The target is a restriction system protein Mrr-like N-terminal domain-containing protein from Nitrobacteraceae.

Target sequence: MKFVADRPYAKPEAAAKRLLEYALAIEDSQNRIHVEKVNCPFLFQDKASPAEYGAGIKWLIAEGLIQMHESGGHFTLTEKAKQNVC

Starting nanobody, numbered sequentially along the chain: QLQLQESGPGLVKPSETLSLTCTVSGGSITATGVRWGWIRQPPGKGLEWIGHIDHSGRTDYNPSLENRVTISVDTSKNQFSLKLSSVTAADTAVYYCARSKKSDDDGYYYYFDYRGQGTLVTVSS

The predicted pose of the binder on its target:
């Protein structure tokens, strides 16, 4: 694809699924996951936007897939997320 | 406009300490709502978050590295630094300093909004 204004993570669900992929791939994903471990590759490697990241995180929270710490700095995966729902 | 510049030795011997400094210009290291972080990318591999420090001096480190990492701030120079002890060849990487910012909305999440150019550090005898 040589000329496309392409935003594969423009939809919150798509962003959320990509972020969940990063979170599930972390060797120690049973413990708290620092947000940097998912947003660093999402923003810098996938070239997604901060708005797409935010929408994805909110979707994950709303679907009960992650539980974000009140600080906003780390989260845990819920049992729903570990069962590869969706 | 905010700029981040890494500096330090490009070659470090095994077992020694890797030491890097990030100079912040166009903004203050003491700003609230941000965290000053280090990330790295080994050759041919993905990005790895190392840790960060905030305005009050609170640090948080990647558990995989936490026993070897120290991040500190020098407010008089508007700089923050990384020390990684007992290095091996596995620590060869491009090192980036970065800023993360707390969202302005009700999401209560941090995200990286600035990153330096990166500096290659090679661990070799």
């Amino acid at each position: 694809m040589k000329f496309v204004a392409d935003r594969p993570y423009a939809k919150p669900e798509a962003a959320a699924k990509r972020l969940l992929e990063y979170a599930l791939a972390i060797e120690d994903s049973q413990n708290r996951i620092h947000v940097e471990k998912v947003n660093c590759p999402f923003l810098f490697q996938d070239k997604a936007s901060p708005a797409e990241y935010g929408a994805g995180i909110k979707w994950l929270i709303a679907e009960g897939l992650i539980q974000m710490h009140e600080s906003g700095g780390h989260f845990t995966l819920t049992e729903k997320a570990k069962q590869n729902v969706c | 406009q905010l700029q981040l510049q890494e500096s330090g030795p490009g070659l470090v011997k095994p077992s020694e300490t890797l030491s890097l400094t990030c100079t912040v210009s166009g903004g203050s290291i003491t700003a609230t709502g941000v965290r000053w972080g280090w990330i790295r990318q080994p050759p041919g591999k993905g990005l790895e978050w190392i840790g960060h420090i905030d305005h009050s001096g609170r640090t948080d480190y990647n558990p995989s590295l936490e026993n070897r990492v120290t991040i500190s701030v020098d407010t008089s120079k508007n700089q923050f630094s990384l020390k990684l002890s007992s290095v091996t060849a596995a620590d060869t990487a491009v090192y980036y300093c970065a800023r993360s910012k707390k969202s302005d909305d009700d999401g209560y999440y941090y995200y990286f909004d600035y990153r330096g150019q990166g500096t290659l550090v090679t661990v070799s005898s």

All structures and changes in binding described here are computed, and none is confirmed by measurement.

Trial 1 combines Arg35Tyr in the binder's CDR1 with Tyr110Phe and Phe112Pro in CDR3. Arg35 forms a salt bridge with target Glu36, the Tyr110 backbone hydrogen-bonds to target Asn39 and Gly72, and Phe112 rests against target Glu36, Cys40 and Phe44. Relative to the parent (the best design so far), the mutations seem to disfavor predicted complex formation. Phe110 keeps the backbone bonds and Pro112 meets target Cys40, Leu43 and Phe44, but Tyr35 makes no lasting contact. Losing its salt bridge, and another between binder Asp105 and target Lys58, may contribute.

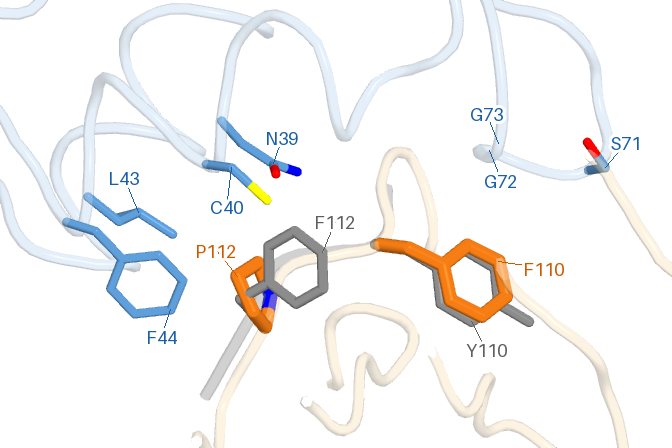
Tyr110Phe and Phe112Pro, with old side chains in gray, new ones in orange, and target residues including Asn39, Phe44 and Gly72 in blue. Only one of the repeated predictions is pictured each time, with dashes for its possible hydrogen bonds; the description keeps to bonds found in a majority of the models.

Trial 2 makes Tyr110Leu, where the binder backbone bonds to target Asn39 and Gly72. With it introduced, predicted affinity falls. Leu110 keeps the Gly72 bond and lies against target Gly72 and Gly73, while the Asn39 bond passes to binder Phe112. An aromatic ring may seat the loop better.

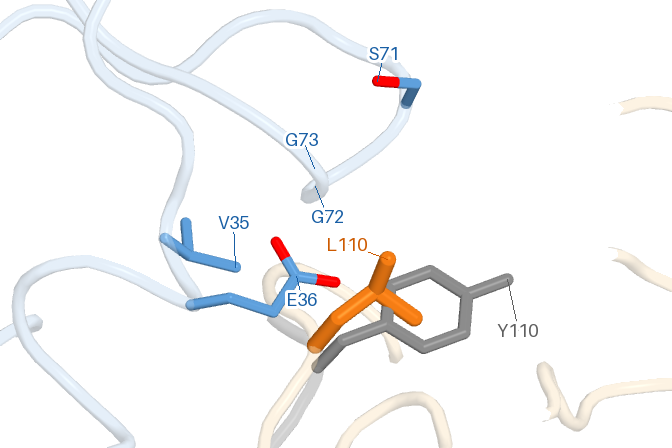
Tyr110Leu beside target Val35, Gly72 and Gly73.

Trial 3 combines Tyr108Ser, Tyr109Thr and Phe112Tyr in CDR3. Tyr108 grazes target Met68 and Gly72, Tyr109 lies on target Tyr53 and Gly54, and Phe112 covers target Glu36, Cys40 and Phe44. Incorporating them is expected to reduce affinity. Thr109 gains hydrogen bonds to target Tyr53 and Gly72, and the other positions keep their contacts. New hydrogen bonds may not repay the loss of large aromatic surfaces.

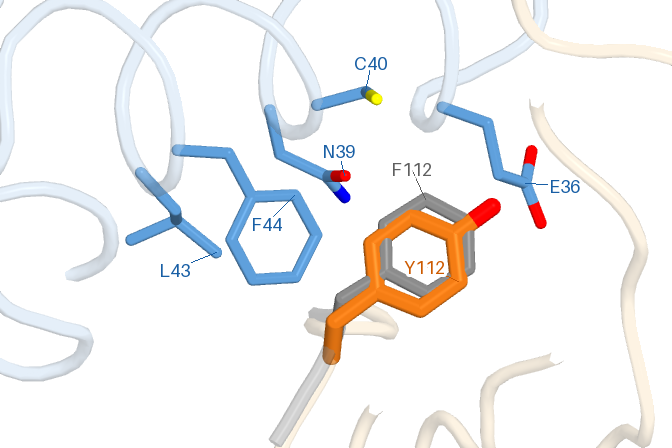
Phe112Tyr beside target Glu36, Cys40 and Phe44.

Trial 4 makes Arg35Tyr, Ser103Arg and Tyr110Phe. Arg35 pairs with target Glu36, Tyr110 bonds to target Asn39 and Gly72, and Ser103 in CDR3 has no stable partner. In this binder, the set greatly impairs predicted binding. No reliable complex emerges, so contacts cannot explain the loss.

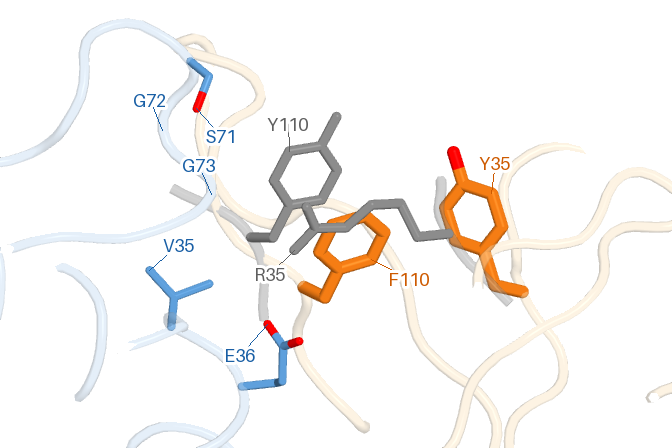
Tyr110Phe and Arg35Tyr near target Glu36 and Gly72.

Trial 5 brings Lys102Asn, Tyr109Asn and Tyr111Leu into CDR3. Lys102 brushes target Ser71, Tyr109 covers target Tyr53 and Gly54, and Tyr111 sits against target Pro50 and Tyr53. For this variant, modelled association is strongly disfavored relative to the parent. Its placement is uncertain, but removing two rings from the same target helix is a plausible cause.

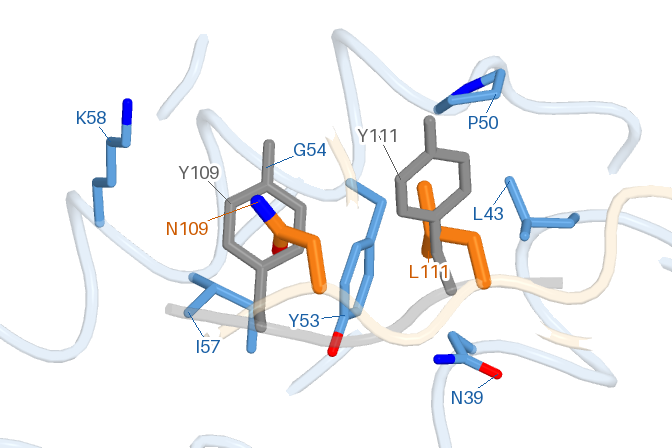
Tyr111Leu and Tyr109Asn near target Pro50, Tyr53 and Gly54.

Trial 6 makes Tyr111Asp alone, replacing the ring against target Pro50 and Tyr53. The computed result for binding is a large loss relative to the parent. No dependable structure results. A short, charged side chain probably suits this largely nonpolar patch poorly, since burying a carboxylate strips it of water.

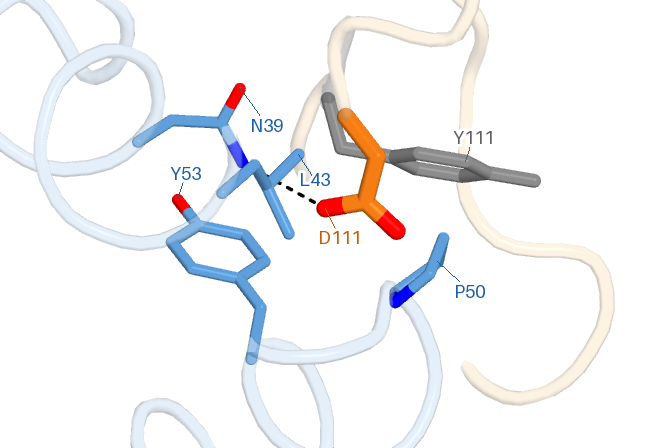
Tyr111Asp near target Leu43, Pro50 and Tyr53.

Trial 7 isolates Tyr110Phe, at the residue whose backbone bonds to target Asn39 and Gly72. Relative to the parent, it seems to favor predicted complex formation, and this design becomes the parent. Phe110 retains only the Gly72 bond, so the contacts do not explain the gain. The result suggests that the accompanying mutations drive the losses in trials 1 and 4.

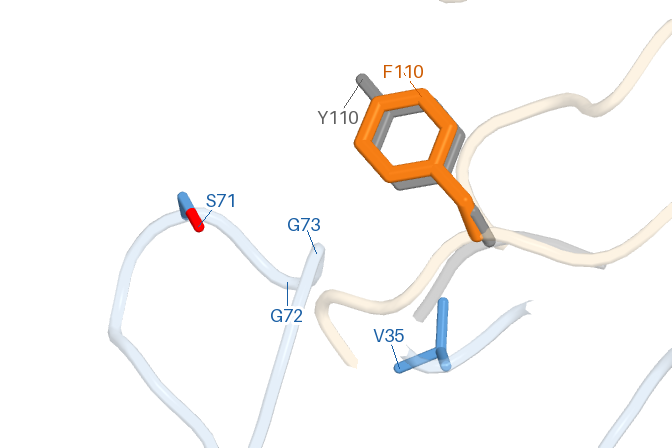
Tyr110Phe beside target Val35, Gly72 and Gly73.

Trial 8 makes Phe112Tyr, adding a hydroxyl to the ring against target Glu36, Cys40 and Phe44. With it introduced, predicted affinity falls sharply. Tyr112 touches the same residues, and binder Arg35 and Trp49 even gain contacts. The cost may lie in placing a polar group in a mostly hydrophobic site.

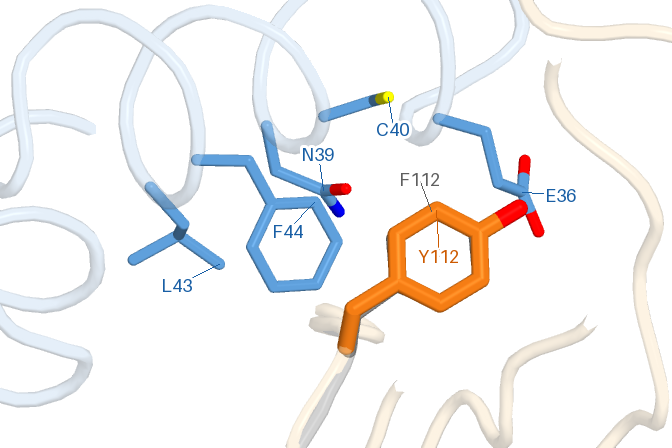
Phe112Tyr among target Cys40, Leu43 and Phe44.

Trial 9 combines Tyr108Ser, Tyr109Thr and Phe112Thr. In this parent, the Tyr108 backbone bonds to target Gly72, Tyr109 covers target Tyr53, Gly54 and Ile57, and Phe112 meets target Glu36, Cys40 and Phe44. Incorporating the three is expected to reduce affinity. Thr109 again forms hydrogen bonds, but Thr112 reaches only target Phe44, which binder Ile39 no longer touches. Thinner hydrophobic packing is a likely reason.

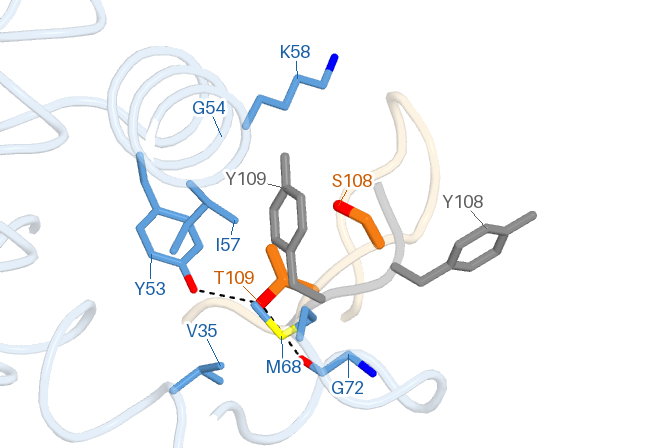
Tyr109Thr and Tyr108Ser near target Tyr53, Ile57 and Gly72.

Trial 10 makes Arg35Ser, His55Asn and Phe110Tyr. Arg35 now only skims target Glu36 and Gly73, His55 in CDR2 has no lasting contact, and the Phe110 backbone bonds to target Gly72. In this binder, the set severely impairs predicted binding. Neither Ser35 nor Asn55 engages the target, although Tyr110 recovers the bond to target Asn39. Undoing trial 7 while removing a positive charge near target Glu36 may account for it.

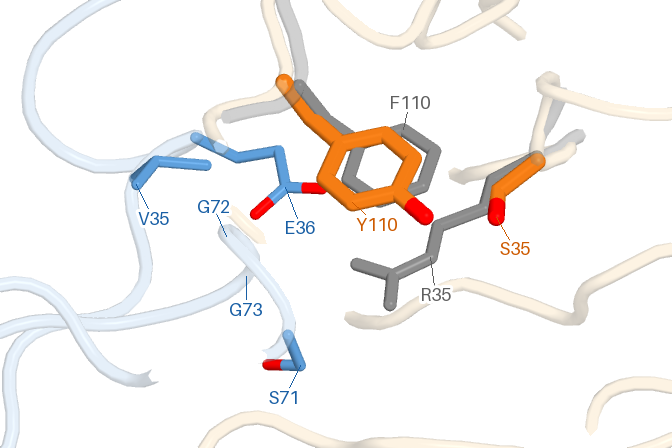
Phe110Tyr and Arg35Ser near target Glu36, Gly72 and Gly73.

Trial 11 makes Asp60Ser in CDR2, where the aspartate touches and hydrogen-bonds to target His34. For this variant, modelled association is disfavored relative to the parent. Ser60 scarcely reaches the histidine, probably being too short to hold the bond.

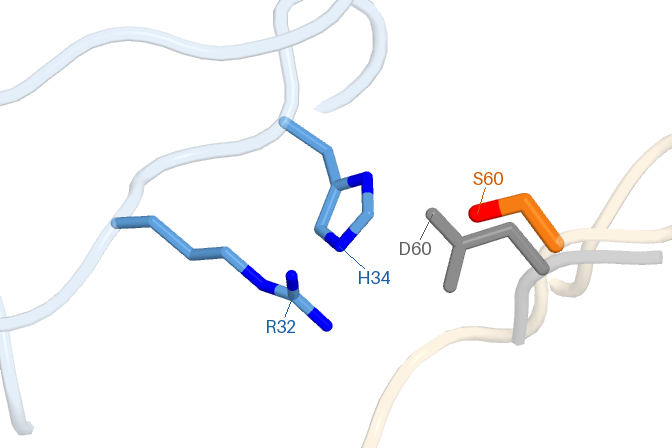
Asp60Ser beside target Arg32 and His34.

Trial 12 makes Tyr109Leu, replacing the ring on target Tyr53, Gly54 and Ile57. The computed result for binding is a large loss. Leu109 keeps only Ile57. Binder Arg35 regains its salt bridge, but binder Asp105 and Phe110 lose their links to target Lys58 and Gly72, suggesting that the tyrosine also positions the surrounding loop.

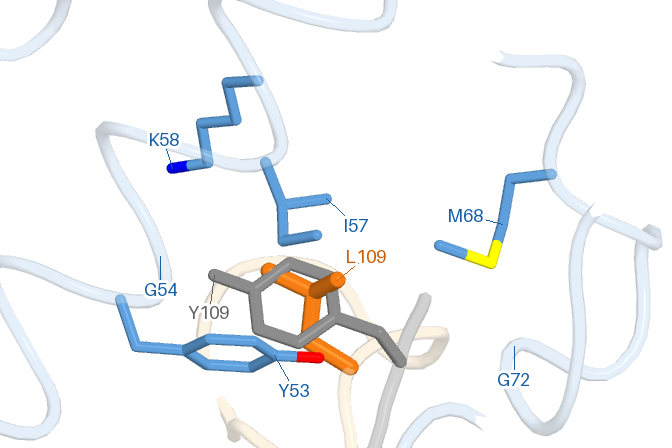
Tyr109Leu beside target Tyr53, Gly54 and Ile57.

Trial 13 makes Asp105Glu, at the CDR3 salt bridge to target Lys58. Relative to the parent, it seems to disfavor predicted complex formation. Glu105 finds no stable partner. The charge is unchanged, so the extra length probably spoils the geometry.

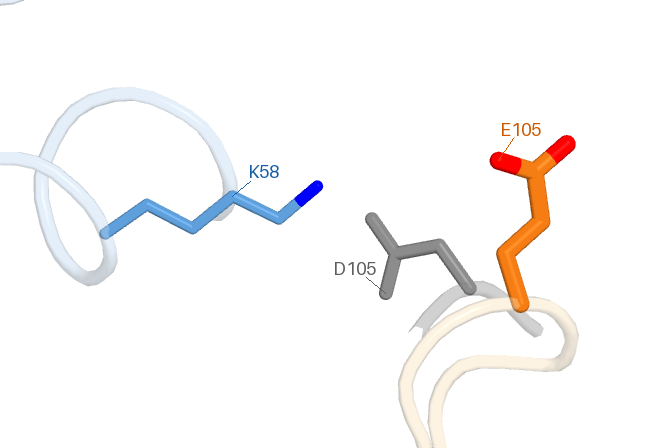
Asp105Glu near target Lys58.

Trial 14 combines Lys102Val, Asp105Glu and Tyr108Asn. Lys102 brushes target Ser71, Asp105 pairs with target Lys58, and the Tyr108 backbone bonds to target Gly72. With these introduced, predicted affinity falls steeply. The complex cannot be modelled reliably, but the loss exceeds that of Asp105Glu alone, which implicates at least one of the other mutations.

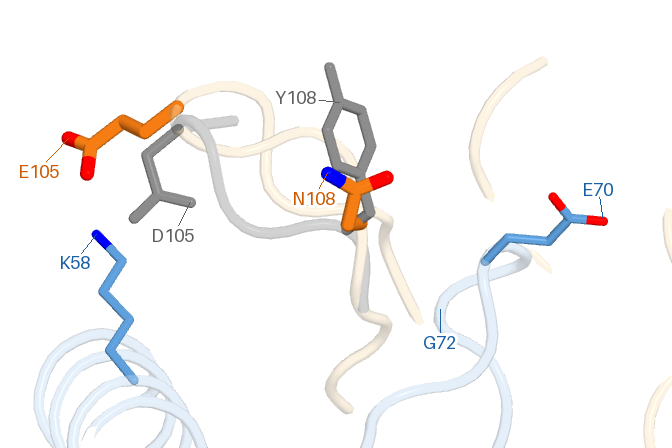
Tyr108Asn and Asp105Glu near target Lys58, Glu70 and Gly72.

Trial 15 makes Asp106Ile, Phe110Tyr and Phe112Pro in CDR3. Asp106 has no regular contact, Phe110 bonds to target Gly72, and Phe112 covers target Glu36, Cys40 and Phe44. Incorporating them is expected to boost affinity, and all three pass into the new parent. Ile106 settles on target Pro50 and Ala51, the Tyr110 backbone adds bonds to target Asn39 and Tyr53, and Pro112 meets target Leu43 and Phe44. Binder Lys102 gains a bond to target Ser71, while binder Asp105 loses its salt bridge. The new hydrophobic contact at 106 is a plausible contributor, though no trial isolates it.

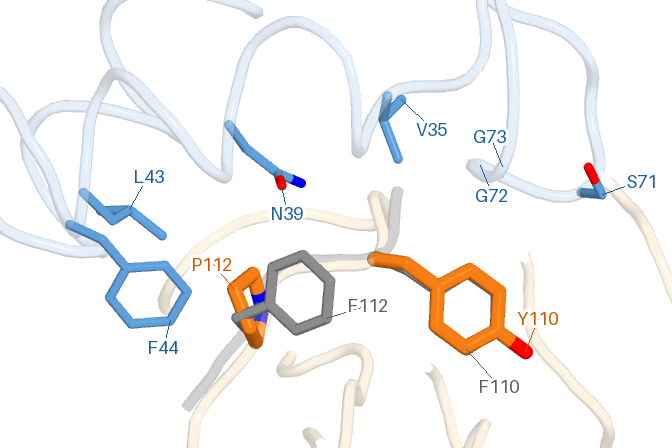
Phe110Tyr and Phe112Pro near target Asn39, Leu43, Phe44 and Gly72.

Trial 16 combines Thr32Ser, Tyr108Gly and Pro112Ile. Thr32 in CDR1 has no lasting contact, Tyr108 grazes target Ser71 and Gly72, and Pro112 touches target Leu43 and Phe44. In this binder, the set improves predicted binding and is carried forward. Ser32 and Gly108 add no contacts, but Ile112 covers target Glu36, Cys40 and Phe44 and bonds through its backbone to target Asn39. Binder Arg35 and Ser100 now engage target Glu36, while binder His52 and Asp60 lose hydrogen bonds. Isoleucine may help by offering nonpolar bulk and the backbone NH that proline lacks, though its effect is not isolated.

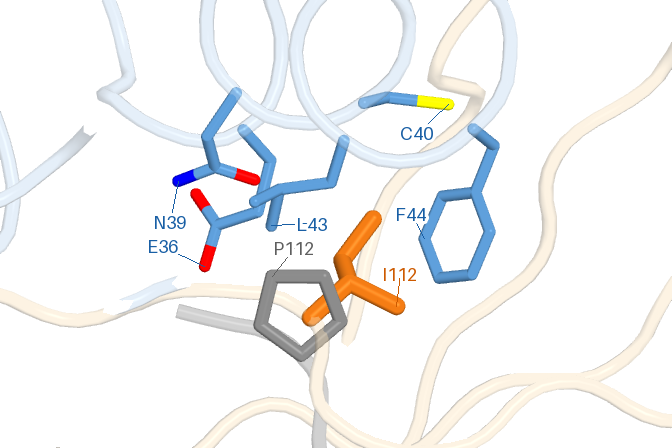
Pro112Ile among target Glu36, Asn39, Cys40 and Phe44.

Trial 17 makes Arg35Lys, Gly107Ala and Tyr109Leu. Arg35 pairs with target Glu36, Gly107 in CDR3 skims target Lys58, and Tyr109 spans target Tyr53, Ile57, Lys58, Ile61 and Met68. For this variant, modelled association is strongly disfavored relative to the parent. Ala107 still skims the lysine, but Lys35 loses the salt bridge and Leu109 no longer reaches target Lys58 or Ile61. Both losses probably matter, consistent with the earlier mutations at these positions.

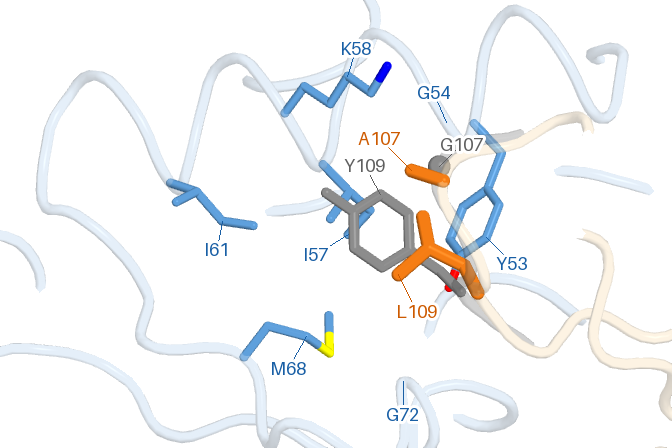
Tyr109Leu and Gly107Ala near target Tyr53, Ile57, Lys58 and Ile61.

The best design comes from trial 16 and is predicted to bind far better than the starting nanobody. It carries Thr32Ser, Asp106Ile, Tyr108Gly and Phe112Ile, with position 110 back to tyrosine.

Final sequence: QLQLQESGPGLVKPSETLSLTCTVSGGSITASGVRWGWIRQPPGKGLEWIGHIDHSGRTDYNPSLENRVTISVDTSKNQFSLKLSSVTAADTAVYYCARSKKSDDIGGYYYIDYRGQGTLVTVSS

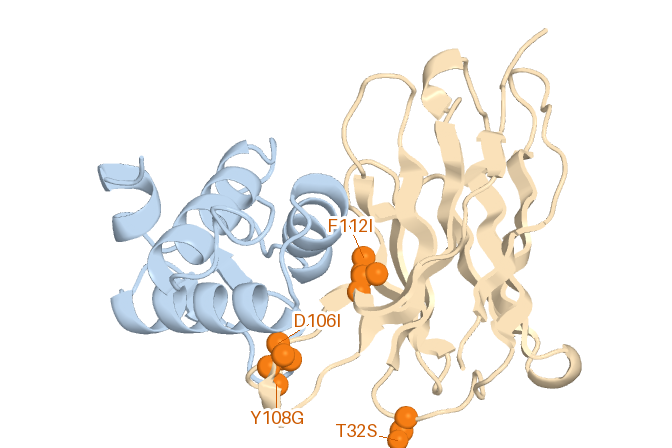
The final complex, with the target in pale blue, the binder in pale orange, and side chains that differ from the start as orange spheres.

The predictions favor a binder whose CDR3 lays aromatic and nonpolar side chains along the target's helices. Tyr109 covers target Tyr53 and Ile57, while Tyr111 and Ile106 meet target Pro50 and Tyr53. Position 112 suits a nonpolar residue, isoleucine in the best design, against target Cys40 and Phe44, a patch also served by framework Ile39, Leu47 and Arg115. Position 110 suits an aromatic residue with its backbone bonded to target Gly72. Among polar contacts, the predictions favor Arg35 facing target Glu36 and Asp60 beside target His34. They argue against smaller side chains at 109, aspartate at 111, a hydroxyl at 112 and glutamate in place of Asp105, and every variant that replaces Arg35 fares worse, though always alongside other mutations.